# Side-chain choices in a minibinder for a clostridial Hpt domain

Target, an Hpt domain-containing protein from an unclassified Clostridium: MNENFKTALVEAGVDVEGSIRRFCGNEGLYEKFLMKFLADDNFDKMEPAFRDNDFDTALIAAHTLKGVSANLGINRVYEIASEIVNLIRNEKYEDAKGLYNNFENAYKEIYQIIEHEQR

Starting design, a 93-residue minibinder: MPEYMKALIALAKVFLRNPEFKKRVEAEYQDLLERAERGEELSLEEAKELAVAIPWVYNMYSPDDDQPDEPNNIPSDVFNAADERVIEAIERA

Folding the sequences together gives this model.
């Protein structure tokens, strides 16, 4: 695993070492699964769902991104996705919508780091 | 049978308590899951791949623990204990 890539992920709050352990020490397999983050389309569903007040769609997308982030150790996305899920389930829809920009920023930071490493 | 394989079979049994999870496992890991389900020994490298594929699906699709009335729900403490045994057994292999 490239040292600059690892450092960028760690500085963005990713639990790289804990994730590699859960990936059975296989850094190549962890990198393979990080590339799945680029292919996931759940993030693209979030903004339209919130715009249209489609909180069922937003909940499914946020819950799935929570799971992806947990698997990859992407703590910032995990924490915001978890809070969005909780707010929607408690019918605090405006509070959930209010988190979208923070969620987008966290997601795009990780996306750009992974995309830059892609070769 | 190696300890990593005994642990992995146990994890697979816990995981498959939810019958929808098998469908969610990506195609490239389906044969490994079916072999583990039958109690067939996997190589260490095959076991490492399946050991990643199972929690991948569990974490994406399992209901949260605060949803206790969901049918076939596998509480996270039950799943995580079985998963940790696999990780530990692989580390010792």
């Amino acid at each position: 695993m490239n040292e600059n890539f690892k450092t960028a992920l760690v500085e963005a709050g990713v639990d790289v070492e804990g994730s590699i352990r859960r990936f059975c020490g296989n850094e190549g397999l962890y990198e393979k699964f990080l590339m799945k983050f680029l292919a996931d389309d759940n993030f693209d569903k979030m903004e339209p769902a919130f715009r249209d007040n489609d909180f069922d769609t937003a909940l499914i997308a946020a819950h799935t991104l929570k799971g992806v982030s947990a698997n990859l150790g992407i703590n910032r996305v995990y924490e915001i996705a978890s809070e969005i899920v909780n707010l929607i389930r408690n019918e605090k829809y405006e509070d959930a919508k209010g988190l979208y920009n923070n969620f987008e920023n966290a997601y795009k930071e990780i996306y750009q780091i992974i995309e830059h490493e892609q070769r | 049978m190696p300890e990593y394989m005994k642990a992995l079979i146990a994890l697979a049994k816990v995981f498959l308590r939810n019958p929808e999870f098998k469908k969610r496992v990506e195609a490239e890991y389906q044969d490994l899951l079916e072999r583990a389900e039958r109690g067939e020994e996997l190589s260490l490298e095959e076991a490492k791949e399946l050991a990643v594929a199972i929690p991948w699906v569990y974490n994406m699709y399992s209901p949260d623990d605060d949803q206790p009335d969901e049918p076939n729900n596998i509480p996270s403490d039950v799943f995580n204990a079985a998963d940790e045994r696999v990780i530990e057994a692989i580390e010792r292999a």

The site is mostly helical. Target Phe23, Leu29, Phe33, Val68 and Leu72 offer a nonpolar surface, with polar Asn71 beside it, and binder helix 4 meets this region with Val52, Trp56, Asn59 and Met60. The site is also rich in positive charge: target Arg21, Arg22, Lys32, Lys36, Lys66 and Arg89, most of which pair with binder acids.

All structures and outcomes here are computed, and none has been confirmed by experiment. Each design makes substitutions in the baseline, meaning the best binder so far, and is compared with it.

## 1. Ile87Trp

Would you expect Ile87Trp to push predicted affinity up or down?

Prediction: Down. Binder Ile87, on helix 5, rests against target Arg21 and Arg22. Tryptophan keeps only Arg22, and binder Glu84 loses its salt bridge to Arg21, so the large ring probably fits poorly here.

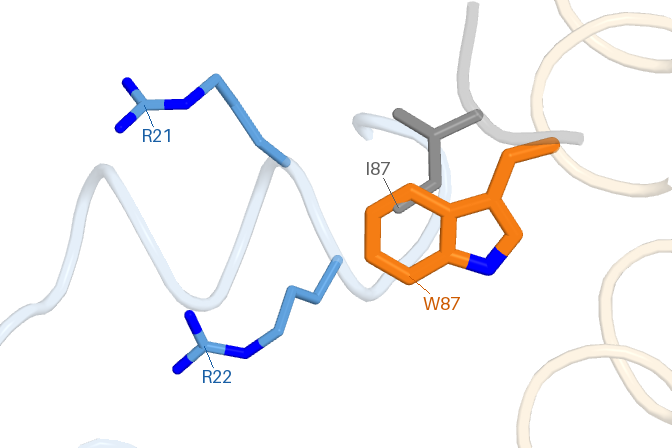
Ile87Trp beside target Arg21 and Arg22, with the old side chain gray, the new one orange and target residues blue. The close-ups each come from a single predicted structure, whose polar contacts are dashed; only those that persist from model to model count as bonds in the text.

## 2. Glu28Tyr + Val52Lys + Asp66His

Does Glu28Tyr + Val52Lys + Asp66His impair modelled binding?

Prediction: Yes, severely. No reliable binding arrangement emerges. In the baseline, binder Glu28 pairs with target Lys32, while binder Val52 nestles among target Phe23, Leu29 and Phe33. Burying a lysine there is a plausible cause, though it is not tested alone.

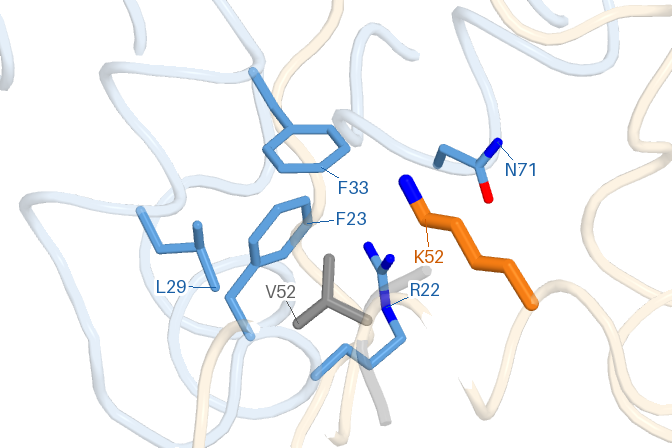
Val52Lys, overlaid on the baseline pose, near target Phe23, Leu29 and Phe33.

## 3. Tyr29Ala + Glu88Gln + Glu91Met

With Tyr29Ala + Glu88Gln + Glu91Met, would predicted binding remain the same?

Prediction: No, it would decrease. Alanine gives up binder Tyr29's hydrogen bond to target Lys32 and its contact with target Phe33. Nearby, binder Glu26 and Glu28 lose their salt bridges. Binder Met91 trades a salt bridge with target Arg21 for contact with target Cys24. Any of these losses could matter.

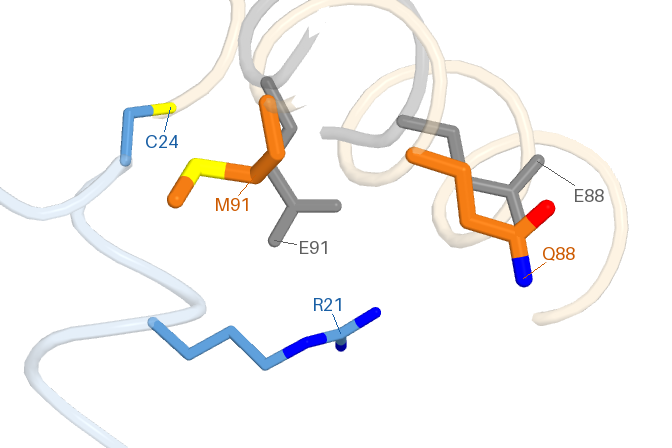
Glu91Met and Glu88Gln with target Arg21 and Cys24.

## 4. Glu26Gln + Val52Ala + Asn59Gln

Which way does Glu26Gln + Val52Ala + Asn59Gln move computed affinity?

Prediction: Far down. Binder Gln26 loses the salt bridge to target Lys36, and binder Gln59 meets target Gly67 instead of hydrogen bonding to target Asn71. Binder Ala52 keeps valine's partners. The whole binder shifts, also costing contacts at its Trp56, Asp64 and Gln67.

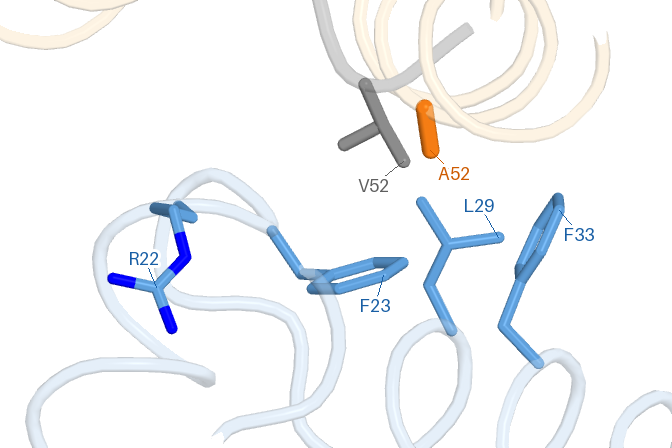
Val52Ala among target Phe23, Leu29 and Phe33.

## 5. Asn59Arg + Asp66Ser + Glu91Trp

Does Asn59Arg + Asp66Ser + Glu91Trp weaken predicted binding?

Prediction: Yes, greatly. Binder Arg59 drops the hydrogen bond to target Asn71 and brings positive charge close to target Arg22. Binder Trp91 forfeits the salt bridge to target Arg21. Repulsion and lost polar pairing may both contribute.

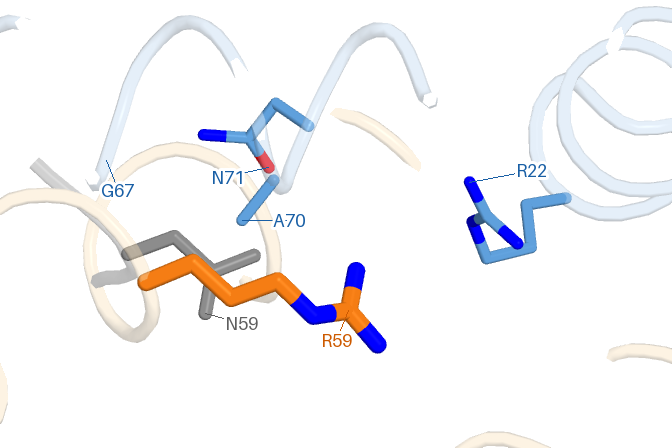
Asn59Arg with target Arg22, Ala70 and Asn71.

## 6. Lys48Tyr + Asn59His + Gln67Leu

Would modelled binding hold steady after Lys48Tyr + Asn59His + Gln67Leu?

Prediction: No, it would fall sharply. The original side chains touch target Cys24, Asn71 and Arg89, respectively. The altered binder cannot be placed with confidence, so its contacts cannot show which substitution matters.

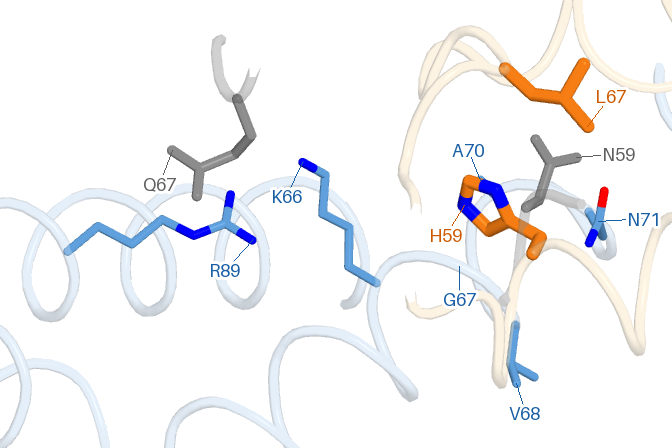
Asn59His and Gln67Leu with target residues including Asn71 and Arg89.

## 7. Asp83Tyr

In your view, does Asp83Tyr raise or lower predicted affinity?

Prediction: It raises it. Binder Asp83, on helix 5, has no lasting contact with the target. Tyrosine reaches far enough to hydrogen bond to the backbone of target Arg22, and binder Asn59 gains contact with target Gly67. Recruiting an idle position likely explains the gain. Asp83Tyr is carried forward in the new baseline.

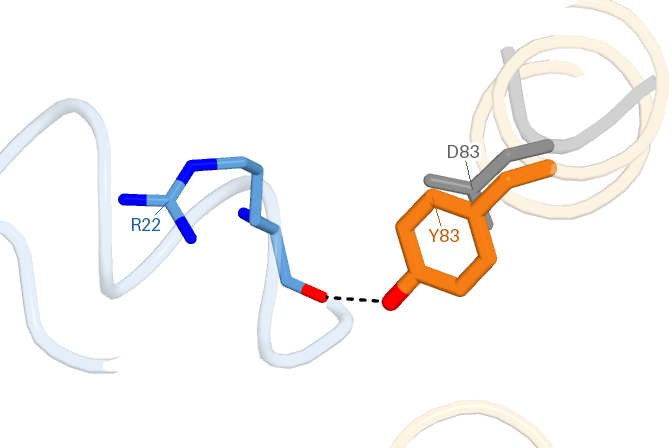
Asp83Tyr beside target Arg22.

## 8. Lys48Arg + Glu49Lys + Glu84Gln

Is computed binding impaired by Lys48Arg + Glu49Lys + Glu84Gln?

Prediction: Yes, badly. Binder Arg48 still meets target Cys24, but binder Gln84 cannot keep the salt bridge to target Arg21. Binder Tyr29 and Ile87 also lose contacts. Making the binder more positive probably suits this basic site poorly.

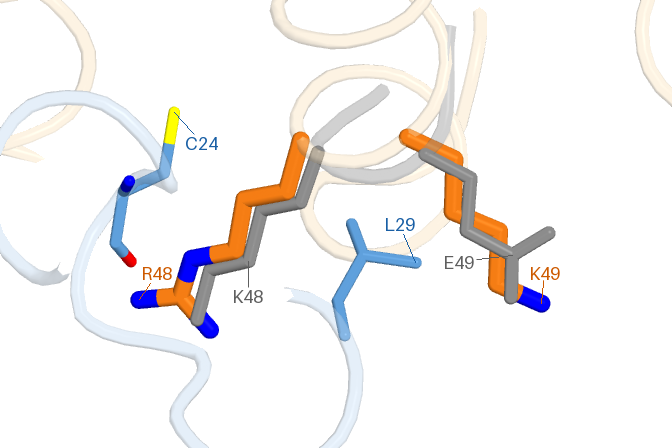
Lys48Arg and Glu49Lys with target Cys24 and Leu29.

## 9. Phe21His

If Phe21His were the only difference from the baseline, would predicted binding remain the same?

Prediction: No, it would decrease. Binder position 21, on helix 2, has no steady hold on the target with either side chain, and binder Tyr83 even gains packing against target Arg22. The contacts do not explain the decline.

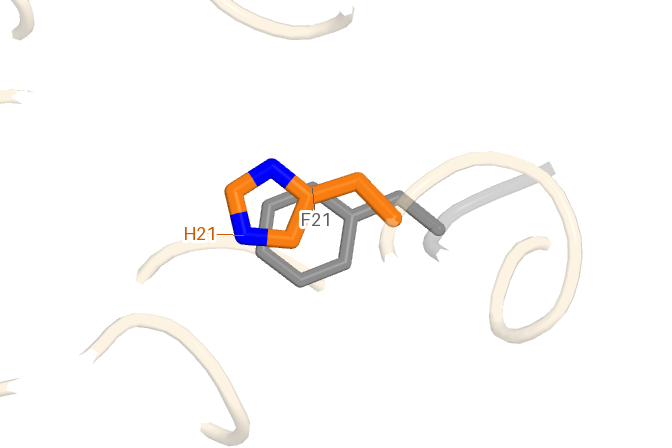
Phe21His, with no target residue near enough to draw.

## 10. Glu26Asp + Asn59Arg + Ser62Arg

Does Glu26Asp + Asn59Arg + Ser62Arg send modelled affinity up or down?

Prediction: Steeply down. Binder Asp26 still pairs with target Lys36. Binder Arg59 keeps a hydrogen bond to target Asn71 this time, yet again lies near target Arg22. Binder Ile87 comes away from target Arg21 and Arg22. Repulsion is a suspect, but binder Arg62 may also contribute.

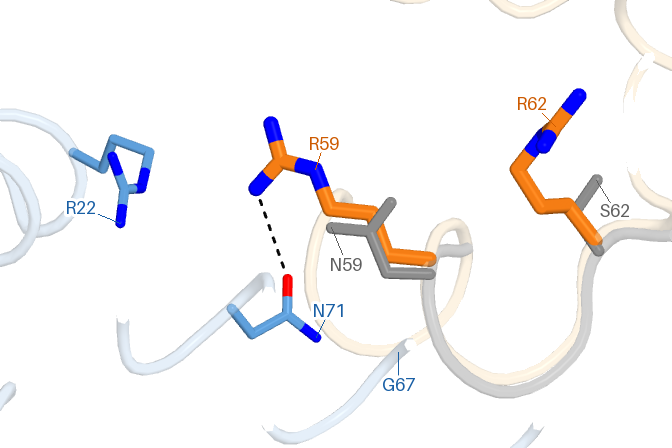
Asn59Arg and Ser62Arg with target Arg22, Gly67 and Asn71.

## 11. Ser62His

Does Ser62His harm predicted binding?

Prediction: Yes, by a wide margin. Serine and histidine alike only graze target His63 from this binder loop, so the contacts offer no explanation. The loop may need a small residue, which would also fit the result with arginine.

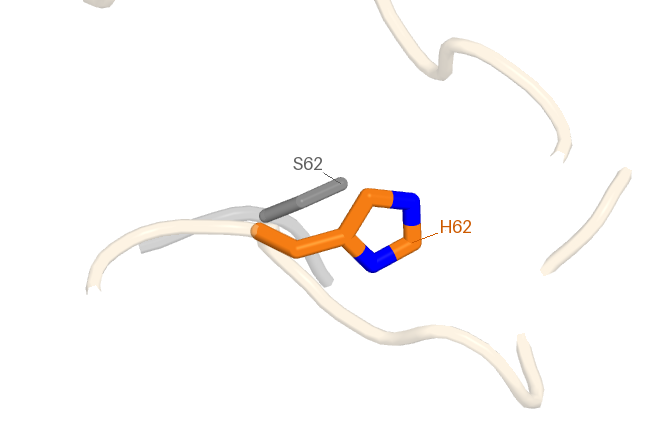
Ser62His, with no target residue close enough to appear.

## 12. Glu26Trp + Glu49Met + Ala51Lys

Would Glu26Trp + Glu49Met + Ala51Lys leave computed binding unchanged?

Prediction: No, it would drop greatly. The complex has no trustworthy pose. The substitutions remove the acid that pairs with target Lys36, remove another near target Leu29, and add a lysine near target Cys24. Charge, bulk or both could be responsible.

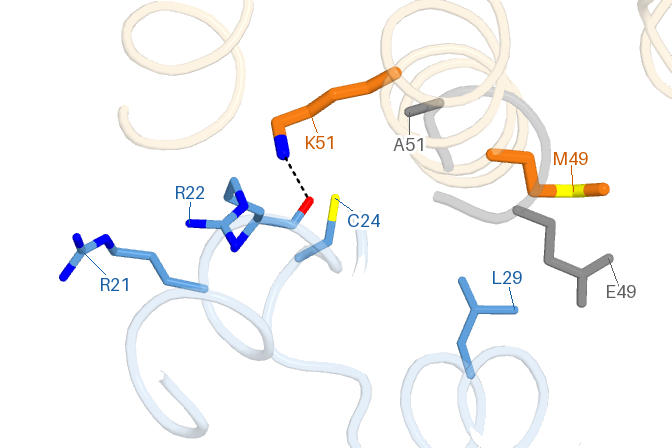
Ala51Lys and Glu49Met with target Arg21, Arg22, Cys24 and Leu29.

## 13. Asp64Leu

What is your guess for Asp64Leu: higher or lower predicted affinity?

Prediction: Much lower. From its loop, binder Asp64 hydrogen bonds to target His63 and forms salt bridges with target Lys66 and Arg89. Leucine merely leans on target Leu59 and His63. Nonpolar contact apparently cannot replace a carboxylate among these basic side chains.

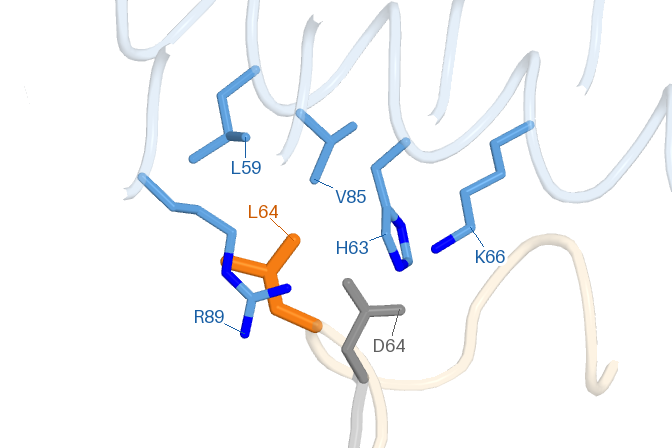
Asp64Leu with target Leu59, His63, Lys66 and Arg89.

## 14. Lys48Tyr

Does Lys48Tyr by itself impair modelled binding?

Prediction: Yes, severely. Binder Lys48 lies against target Cys24, whereas the tyrosine design finds no dependable placement. A rigid ring may not fit where a flexible chain does. This substitution could be enough to account for design 6, although the baseline has since changed.

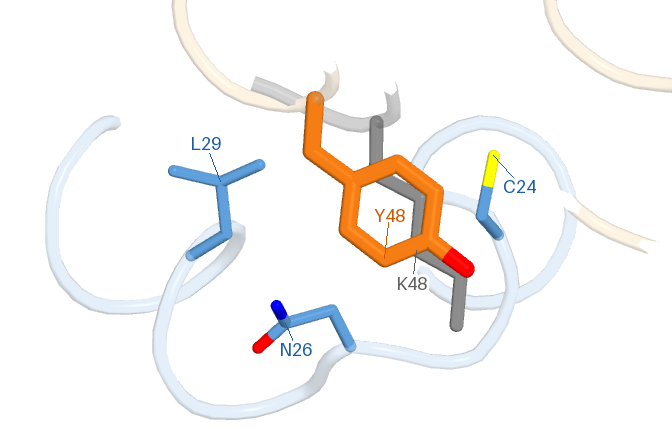
Lys48Tyr near target Cys24, Asn26 and Leu29.

## 15. Glu49Gly

If only Glu49Gly were introduced, would predicted binding stay level?

Prediction: No, it would decrease. Binder Glu49 just brushes target Leu29. Glycine loses that touch, and binder Ile87 parts from target Arg22. Glycine may loosen helix 4, or the negative charge may matter, since the lysine and methionine designs also remove it.

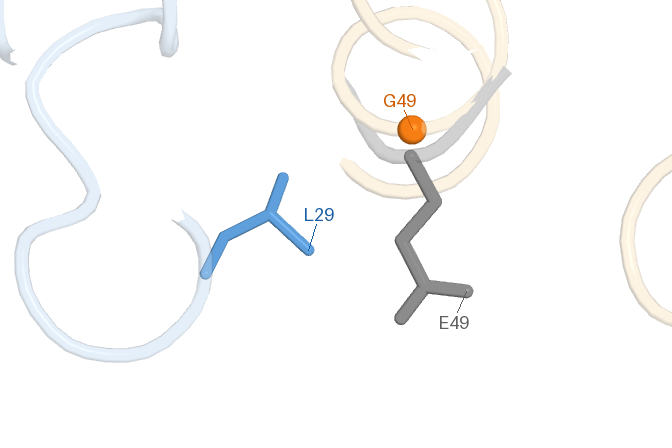
Glu49Gly beside target Leu29.

## 16. Met60Val

Do you expect Met60Val to move computed affinity up or down?

Prediction: Down. Binder Met60 stretches across target Thr64, Gly67 and Val68. The shorter valine misses Thr64, although binder Trp56 gains contact with Val68. Valine probably fills too little of the space.

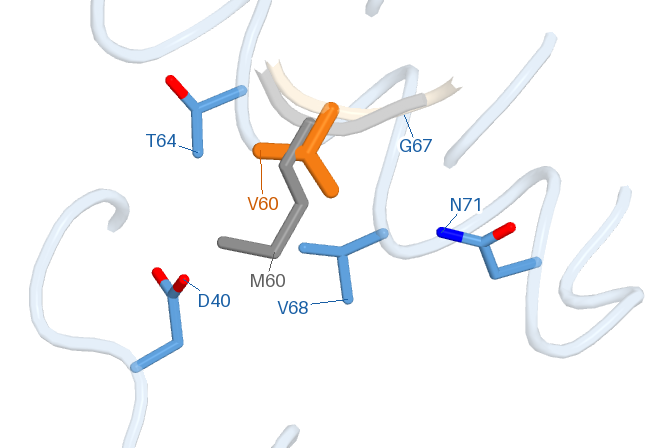
Met60Val with target Thr64, Gly67 and Val68.

## 17. Glu91Asp

Does predicted binding suffer with Glu91Asp?

Prediction: Yes, it weakens. Aspartate keeps the charge but is one carbon shorter, and the salt bridge to target Arg21 disappears. Binder Glu84 also loses Arg21, and binder Ile87 loses target Arg21 and Arg22. Reach seems to matter as well as charge.

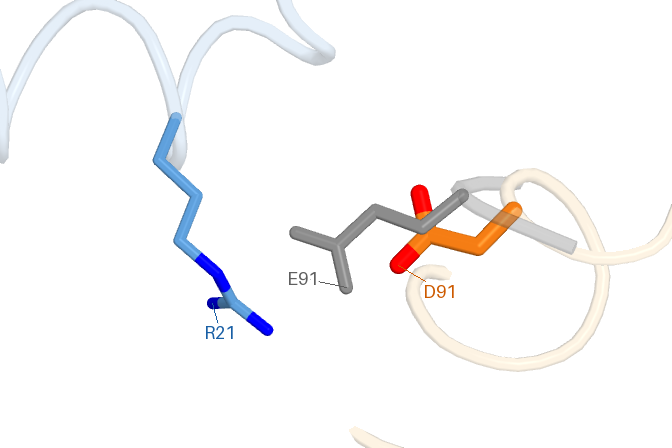
Glu91Asp beside target Arg21.

## 18. Pro55Leu + Met60Ile + Ile87Val

With Pro55Leu + Met60Ile + Ile87Val, would modelled binding remain the same?

Prediction: No, it would increase. Binder Pro55 hardly reaches target Asn71, whereas Leu55 settles against target Arg22, as binder Tyr83 now does too. Binder Val87 retains only target Arg21. Binder Ile60 covers target Gly67 and Val68, while binder Trp56 gains Val68 and binder Asn59 loses Gly67.

Like valine, isoleucine at position 60 misses target Thr64, so that contact appears dispensable here. Replacing proline may also steady helix 4, but no substitution can be credited alone. All three are carried forward.

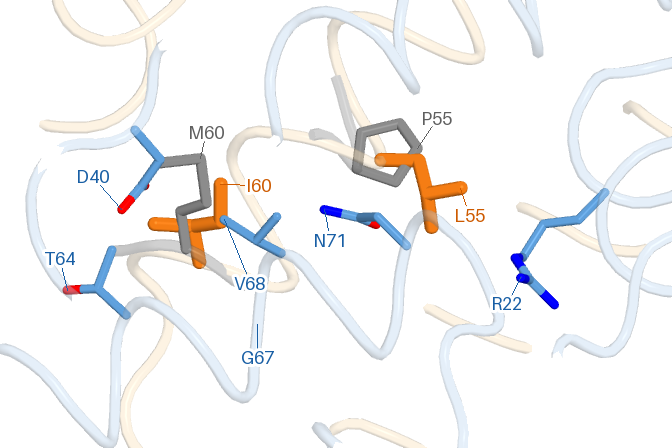
Met60Ile and Pro55Leu with target Arg22, Gly67, Val68 and Asn71.

## What the predictions favor

The best design overall carries Pro55Leu + Met60Ile + Asp83Tyr + Ile87Val. Its interface is confidently modelled, and it is predicted to bind far better than the start.

Final sequence: MPEYMKALIALAKVFLRNPEFKKRVEAEYQDLLERAERGEELSLEEAKELAVAILWVYNIYSPDDDQPDEPNNIPSDVFNAAYERVVEAIERA

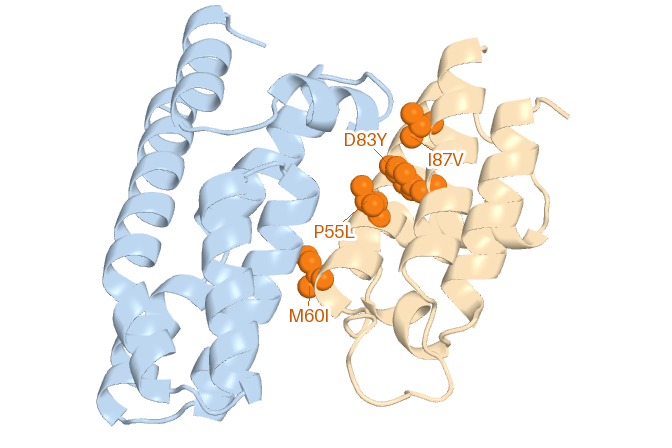
The final complex, with the target pale blue, the binder pale orange and side chains that differ from the start as orange spheres.

The predictions favor a nonpolar center on binder helix 4: Val52 against target Phe23, Leu29 and Phe33, Trp56 spanning target Phe33 and Leu72, and a side chain larger than valine at position 60. Alongside them, binder Asn59 hydrogen bonds to target Asn71. Binder Trp56 is never varied, and Val52 and Asn59 change only in combinations, so their individual importance is inferred.

Around that center, they favor acids that reach the target's bases: binder Asp64 for target Lys66 and Arg89, binder Glu84 and Glu91 for target Arg21, and binder Glu26 and Glu28 for target Lys36 and Lys32. Target Arg22 is best served by binder Tyr83 bonding to its backbone, with binder Leu55 packed close by.

On the binder, the predictions argue against added positive charge, especially at positions 52 and 59, against rings at 48, 62 and 87, and against shortening Glu91. They also favor keeping Phe21, Glu49 and Ser62, which matter more than their baseline contacts suggest.